# Design review: a nanobody against the uS3 KH domain

The target is the KH type-2 domain of small ribosomal subunit protein uS3 from *Dehalococcoides mccartyi*.

Target sequence: LRKAISKKYVDAAISQVDIERQSNKVTVSVRTARPGIVIGRGGQRVDEMRHFLEDLIGKKVQLNIVEIS

Starting nanobody, numbered sequentially rather than by an antibody scheme: QVQLQESGGGLVQPGGSLRLSCAASGFTFSTYAMSWVRQAPEKGLEWVSTISWDGWIIYYKDSVKGRFTVSRDNAKNTLYLQMNSLKPEDAAQYYCARNGRYGSGGGGLDFDLRGQGTQVTVSS

Co-folded model of the target and the binder:
């Protein structure tokens, strides 16, 4: 799962991905120094990321974006 | 009339917890991304966290991740901030802020409405 995120979002400066599994959802936390690249214009990329992860995992995904300085 | 009203602030000791609430009225709360921002005396506004309109995408400043949890209840038109392990540096006036409609775009200080705030004081 982490490899799929890294492969698809290589330009997003992701430093860490944390995954927490629950019975009816998965929480994915993405730490990045460049949150604007992850989010994209108008939030398009972050919406695509959530849907991509839901398709891959087969469960609802809560997506947390953590800005590192 | 369009309003945001914060509550739940107070005085706590370091390591303590507070839960802030923000009641929204006069607009369709469930279609807006919402943020918490804060301001310490003689400092500018600092962004804390943003939650998407449907609650499925959440943004945190690194310094609060793991200690603060933002949530929303769209049926009650209410935004929440659970603050644990509070530090003196967290002391500030906390504001609830409305961002863009159907916003899953980032947080920050790009909001068009905020409340009057609720004071959080952390003292020894």
């Amino acid at each position: 799962l982490r490899k799929a995120i890294s492969k698809k979002y290589v330009d997003a400066a992701i430093s860490q991905v944390d995954i927490e599994r629950q019975s009816n959802k998965v929480t994915v936390s993405v730490r990045t120094a460049r949150p604007g690249i992850v989010i994209g214009r108008g939030g398009q990329r972050v919406d695509e990321m959530r849907h991509f992860l839901e398709d891959l995992i087969g469960k609802k995904v809560q997506l947390n974006i953590v800005e590192i300085s | 009339q369009v309003q945001l009203q914060e509550s739940g602030g107070g005085l706590v000791q370091p390591g303590g917890s507070l839960r802030l609430s923000c009641a929204a009225s006069g607009f369709t709360f469930s279609t807006y991304a919402m943020s918490w921002v804060r301001q310490a005396p003689e400092k500018g506004l600092e962004w804390v966290s943003t939650i998407s309109w449907d609650g499925w995408i959440i943004y945190y400043k690194d310094s609060v991740k793991g200690r603060f949890t933002v949530s929303r209840d769209n049926a009650k038109n209410t935004l929440y901030l659970q603050m644990n392990s509070l530090k003196p540096e967290d002391a500030a006036q906390y504001y609830c802020a409305r961002n863009g409609r159907y916003g899953s775009g980032g947080g920050g200080l790009d909001f068009d409405l905020r409340g009057q705030g609720t004071q959080v004081t952390v003292s020894s």

All structures and outcomes here are computed predictions, with no laboratory measurement behind them.

## Round 1

With serine in place of Asp54 and valine in place of Ile57, both in the binder's CDR2, the prediction suggests poorer binding. In the starting design, Ile57 rests against the target's helical Val46, and Asp54 only grazes target Arg50. Valine may be too short for this site, but the variant cannot be placed reliably and the mutations are not separated. The starting design remains the parent sequence.

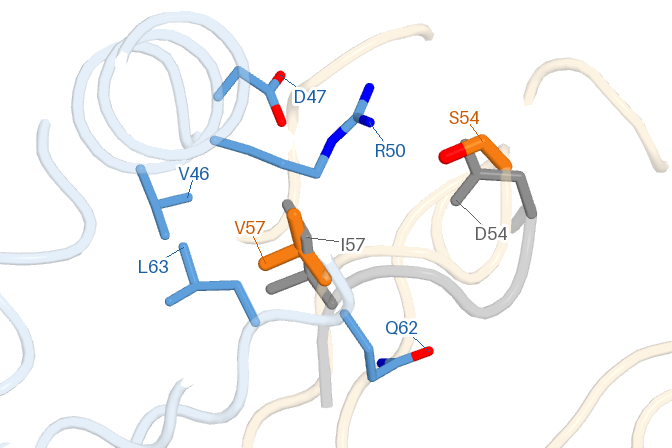
Valine in place of Ile57 and serine in place of Asp54, with old side chains gray, new ones orange, and target Val46, Asp47, Arg50, Gln62 and Leu63 blue. Only one of the repeated predictions is pictured each time, with dashes for its possible hydrogen bonds; the description keeps to bonds found in a majority of the models.

## Round 2

Predicted binding with leucine in place of Ile57 and methionine in place of Ser104, in CDR3, trails that of the parent sequence. Both original residues meet target Val46, Ser104 only lightly, as it also does Ile39 and Gly43. No dependable model of the new complex emerges to explain the loss, and both mutations are dropped.

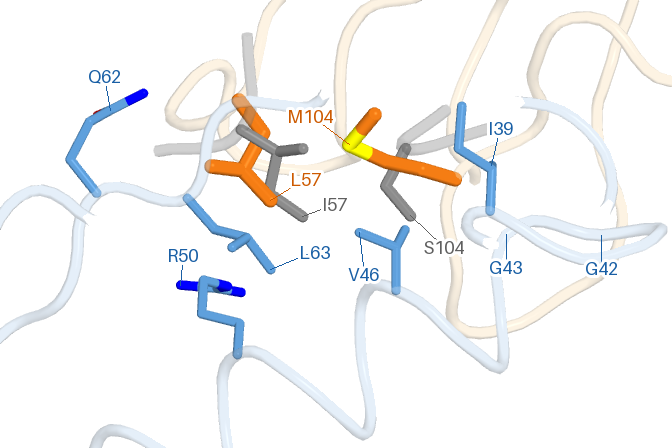
Leucine in place of Ile57 and methionine in place of Ser104, near target Ile39, Gly43 and Val46.

## Round 3

With histidine in place of Ile58 and phenylalanine in place of Tyr59, both in CDR2, modelled binding is better than that of the parent sequence. Ile58 pairs with the target strand through backbone hydrogen bonds to Leu63 and Ile65. His58 keeps these, adds a hydrogen bond to target Gln62 and lies against Asn64, polar neighbours that plausibly suit an imidazole.

Phe59 retains the tyrosine's contacts with target Ile39 and Ile65 and also reaches Val46, a nonpolar patch that may prefer a ring without a hydroxyl. Binder Trp47 and Ile57 gain contacts with target Glu67 and Leu63, respectively. Either mutation could account for the gain, and both carry forward.

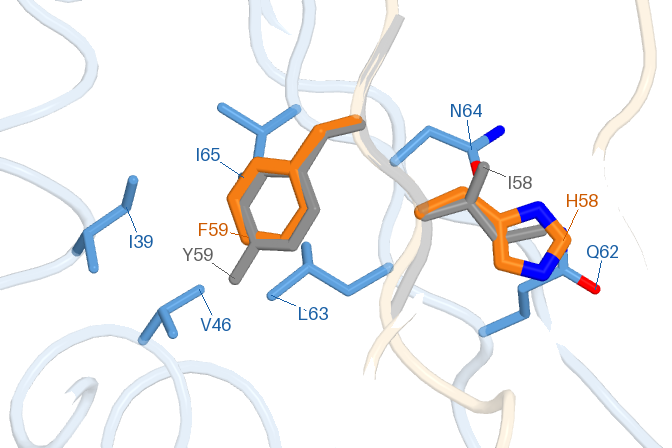
Histidine in place of Ile58 and phenylalanine in place of Tyr59, with target Ile39, Val46 and Gln62 through Ile65.

## Round 4

Predicted affinity decreases sharply from that of the parent sequence with aspartate in place of His58 and isoleucine in place of Gly103, in CDR3. Aspartate removes the ring that meets target Gln62 and Asn64, while isoleucine adds bulk where glycine skims target Gly42. Either could be costly, but the variant's placement is too uncertain to tell. Neither is kept.

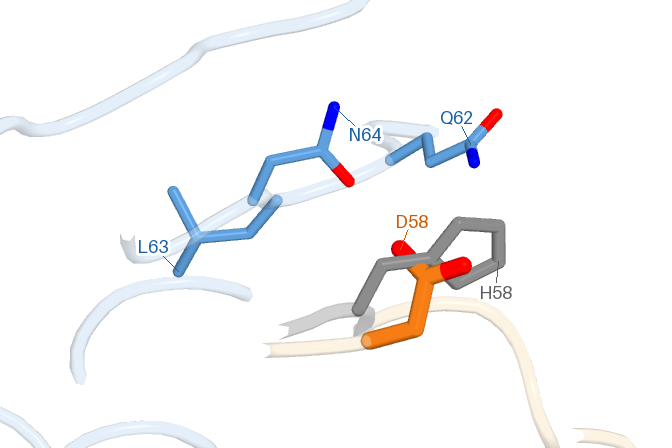
Aspartate in place of His58, beside target Gln62, Leu63 and Asn64.

## Round 5

Modelling arginine in place of Tyr102 and isoleucine in place of Ser104, both in CDR3, suggests better binding. Ser104 only brushes target Gly42 and Gly43, whereas Ile104 settles against Gly43 and the helix residues Val46 and Asp47. Binder Phe59 meanwhile gives up its contact with target Val46. Neither residue at binder position 102 touches the target consistently, so added nonpolar packing at 104 is the likelier cause, though it is not tested alone. Both mutations join the parent sequence.

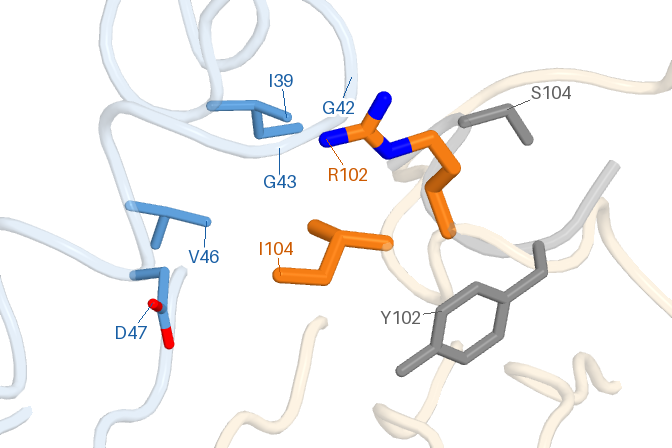
Isoleucine in place of Ser104 and arginine in place of Tyr102, with the old binder laid onto the new pose near target Gly43, Val46 and Asp47.

## Round 6

Computed binding with threonine in place of Trp56, in CDR2, and tyrosine in place of Phe59 falls far behind that of the parent sequence. Trp56 spreads across target Arg50, Lys60, Val61 and Gln62, and its backbone bonds to Leu63. Threonine probably cannot cover that surface, and tyrosine returns a hydroxyl to the neighbourhood of target Ile39 and Ile65. No reliable pose is available to check either inference, and the pair is discarded.

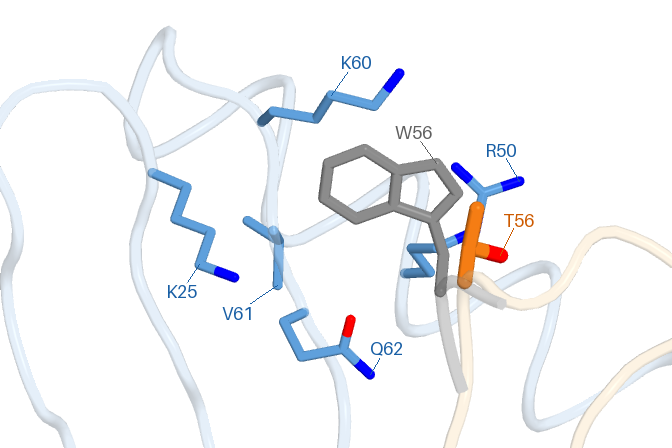
Threonine in place of Trp56, with target Lys25, Arg50, Lys60, Val61 and Gln62.

## Round 7

With isoleucine in place of His58 and tyrosine in place of Phe59, expected binding is far worse than that of the parent sequence. This reverses round 3, removing the histidine that bonds to target Gln62 and making the ring beside Ile39 and Ile65 more polar. The variant has no settled pose, but the outcome supports His58 and Phe59 as a pair, and both stay.

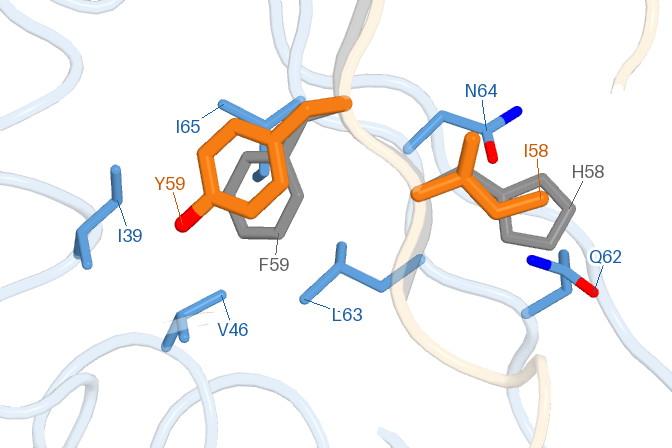
Isoleucine in place of His58 and tyrosine in place of Phe59, with target Ile39, Val46 and Gln62 through Ile65.

## Round 8

Predicted affinity increases greatly over that of the parent sequence with proline in place of Gly107, in CDR3. Glycine makes no lasting contact, while the proline ring sits against Pro35 in a target helix and Glu67 on the strand. Proline also restricts the backbone, so it may steady this glycine-rich loop as well as adding surface. The gain belongs to this mutation alone, and it carries forward.

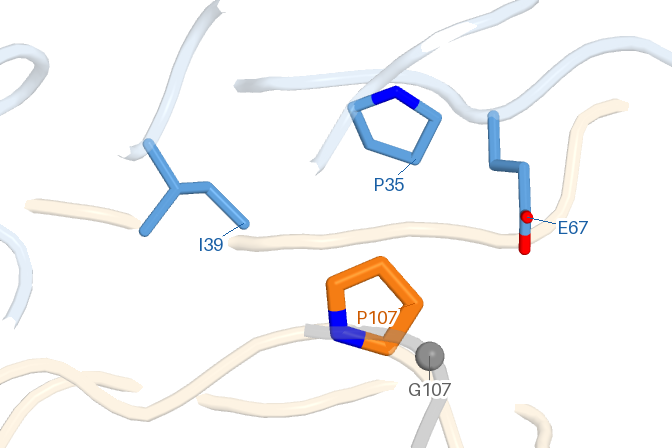
Proline in place of Gly107, near target Pro35, Ile39 and Glu67.

## Round 9

Evaluating glutamate in place of Ile57 and lysine in place of Arg101, in CDR3, suggests much poorer predicted binding. Arg101 has only a glancing contact with target Gly42, and lysine preserves its charge. A carboxylate facing the target's nonpolar Val46 seems the greater liability, although the mutations are not separated and the pose is unresolved. The parent sequence stands.

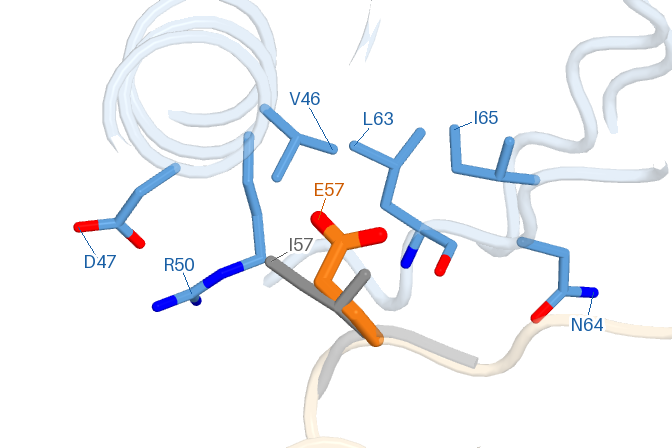
Glutamate in place of Ile57, with the variant laid onto the earlier design's pose near target Val46, Asp47, Arg50 and Leu63.

## Round 10

Modelled binding with methionine in place of Ile57 trails that of the parent sequence by a wide margin. Methionine keeps the contact with target Val46 and extends to Asp47 and Leu63, while binder Trp56 picks up target Lys25. These added contacts do not explain the loss. A flexible chain may fit less well than compact, branched isoleucine, which is retained.

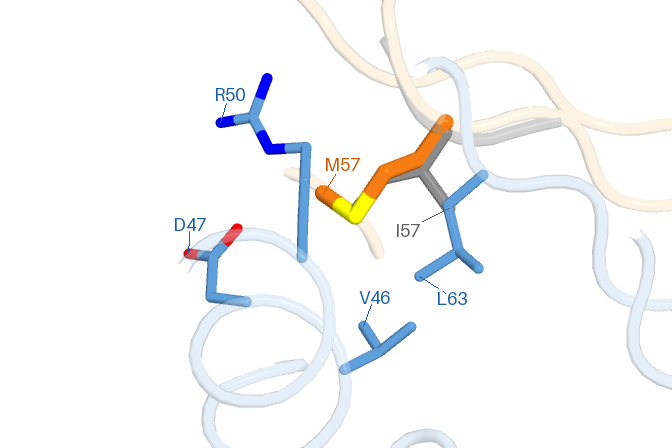
Methionine in place of Ile57, among target Val46, Asp47, Arg50 and Leu63.

## Round 11

With isoleucine in place of Phe59, predicted binding is far worse than that of the parent sequence. Both side chains touch target Ile39 and Ile65, but neighbouring contacts change: binder His58 and Tyr60 lose their packing against target Gln62 and Asn64, respectively, while binder Trp47 gains target Glu67. The phenyl ring may help seat this stretch of the binder in a way that hydrophobicity alone cannot. Phe59 stays.

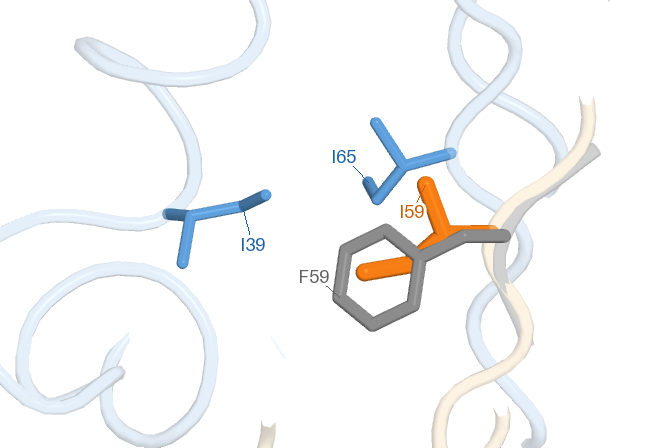
Isoleucine in place of Phe59, beside target Ile39 and Ile65.

## Round 12

Computed affinity drops steeply from that of the parent sequence with lysine in place of Pro107. Lysine still lies against target Glu67 and forms a salt bridge with it, but the contact with Pro35 disappears. The charge pair apparently cannot make up for proline's packing or rigidity, which glycine also lacks. Pro107 is kept.

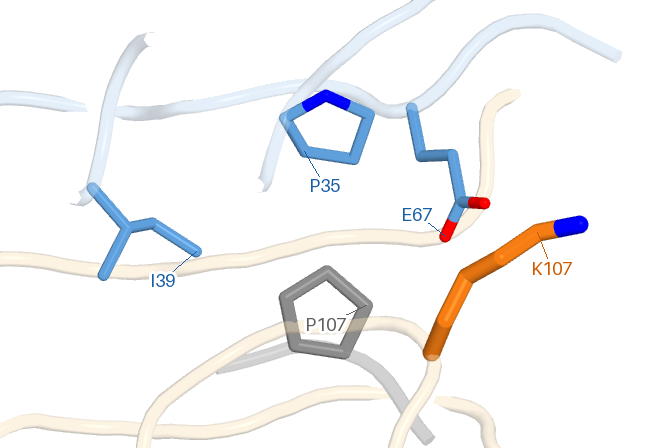
Lysine in place of Pro107, near target Pro35, Ile39 and Glu67.

## Round 13

The prediction for threonine in place of Ile57 and serine in place of Gly106, in CDR3, suggests poorer binding. Threonine is branched like isoleucine but smaller and polar, and it merely grazes target Val46, Arg50 and Leu63. Ser106 brushes target Ile39 as glycine does, while binder Pro107 trades target Glu67 for Ile39. Looser packing at 57 or a shifted loop could be responsible, and neither mutation is adopted.

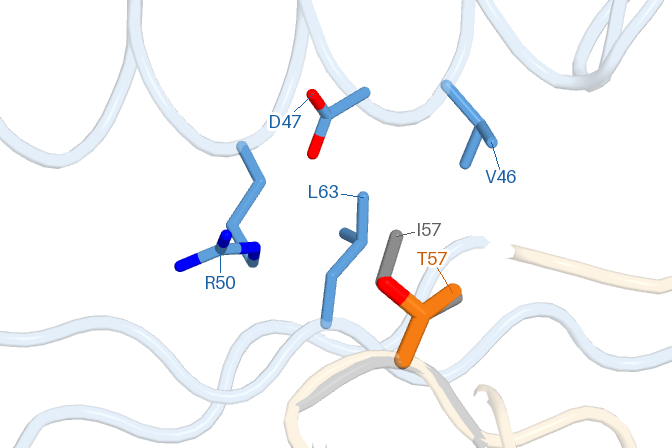
Threonine in place of Ile57, among target Val46, Asp47, Arg50 and Leu63.

## Round 14

Expected binding with leucine in place of Ile57, now on its own, lags far behind that of the parent sequence. Leucine touches target Arg50 and Leu63 as well as Val46, so lost contacts offer no explanation. Because the two residues are isomers, the result points to side-chain shape, perhaps isoleucine's branch next to the backbone. The parent sequence is unchanged.

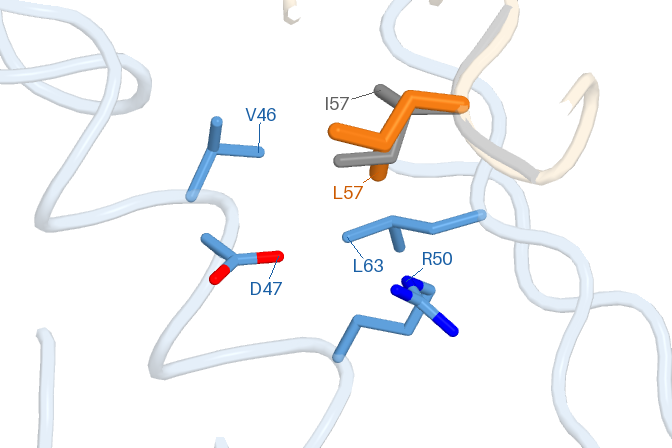
Leucine in place of Ile57, among target Val46, Asp47, Arg50 and Leu63.

## Round 15

With phenylalanine in place of both His58 and Ile104, modelled binding is much worse than that of the parent sequence. Phe58 preserves the backbone pairing and the packing against target Gln62 and Asn64, but loses the hydrogen bond to Gln62. Binder Tyr60 also loses target Asn64. Phe104 keeps target Gly43 and Val46 and adds Asp47, which Ile104 no longer engages in this parent sequence. The missing bond or the extra bulk could be the cause, and both mutations are dropped.

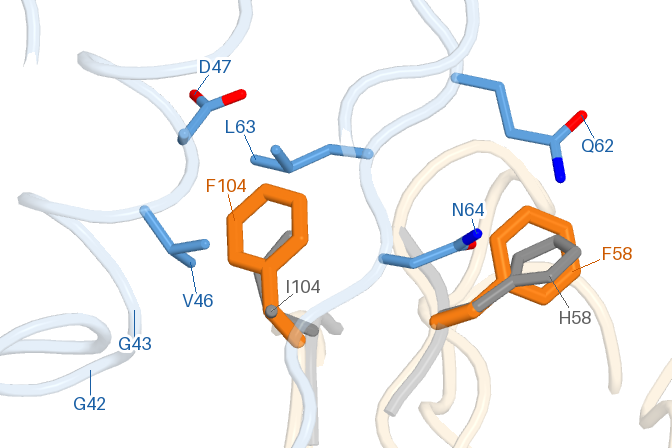
Phenylalanine in place of both His58 and Ile104, with target Gly43, Val46, Asp47, Gln62 and Asn64.

## Round 16

Predicted affinity decreases greatly against the parent sequence with glycine in place of Asp54 and proline in place of Arg101. Asp54 by now forms a salt bridge with target Arg50, and Arg101 skims target Gly42. Neither replacement holds a contact, although binder Ile57 now reaches target Arg50. Losing the salt bridge is a plausible cause, but proline may also distort CDR3. Neither mutation is kept.

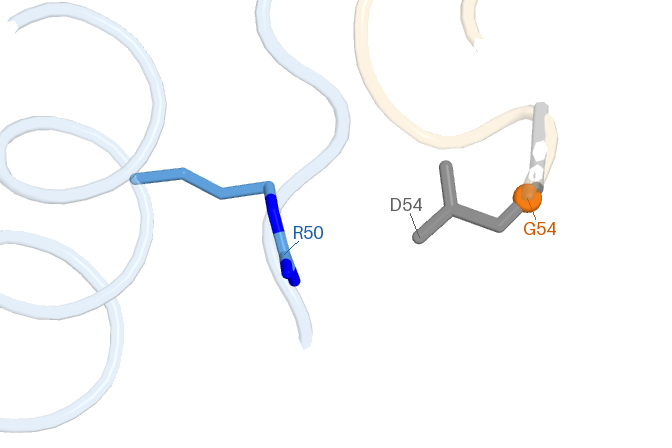
Glycine in place of Asp54, beside target Arg50.

## What the target favors

The best design is the parent sequence from round 8, carrying His58, Phe59, Arg102, Ile104 and Pro107. Its interface is modelled with confidence, and its predicted binding is far better than that of the starting design.

Final sequence: QVQLQESGGGLVQPGGSLRLSCAASGFTFSTYAMSWVRQAPEKGLEWVSTISWDGWIHFYKDSVKGRFTVSRDNAKNTLYLQMNSLKPEDAAQYYCARNGRRGIGGPGLDFDLRGQGTQVTVSS

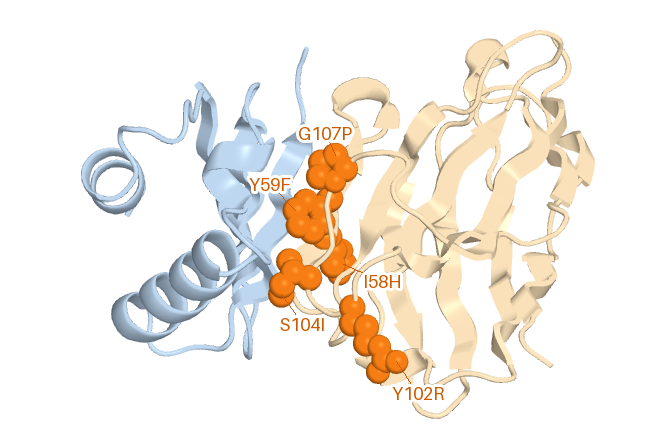
The final complex, with the target pale blue, the binder pale orange and side chains that differ from the start as orange spheres.

The predictions favor a binder that pairs its backbone with the target strand at Leu63, Ile65 and Glu67, here through binder Trp56, His58, Tyr60 and Asp62. In the framework, Asp62 also forms a salt bridge with target Arg31, and Lys65 rests on target Asn64 and Val66, though no round varies these positions.

In CDR2, the clearest preferences are isoleucine at 57, against target Val46, and phenylalanine at 59, against target Ile39 and Ile65. Paired mutations give less direct support to a broad aromatic at 56, a hydrogen-bonding ring at 58 facing target Gln62, and an acid at 54 facing target Arg50. In CDR3, the predictions strongly favor proline at 107 against target Pro35 and Glu67, and more tentatively a branched hydrophobe at 104 against target Gly43 and Val46.

They argue against leucine or methionine at binder position 57, and probably smaller or polar residues there too, as well as isoleucine at 59 and lysine at 107. At these sites, side-chain shape appears to matter more than extra contacts or an added charge pair.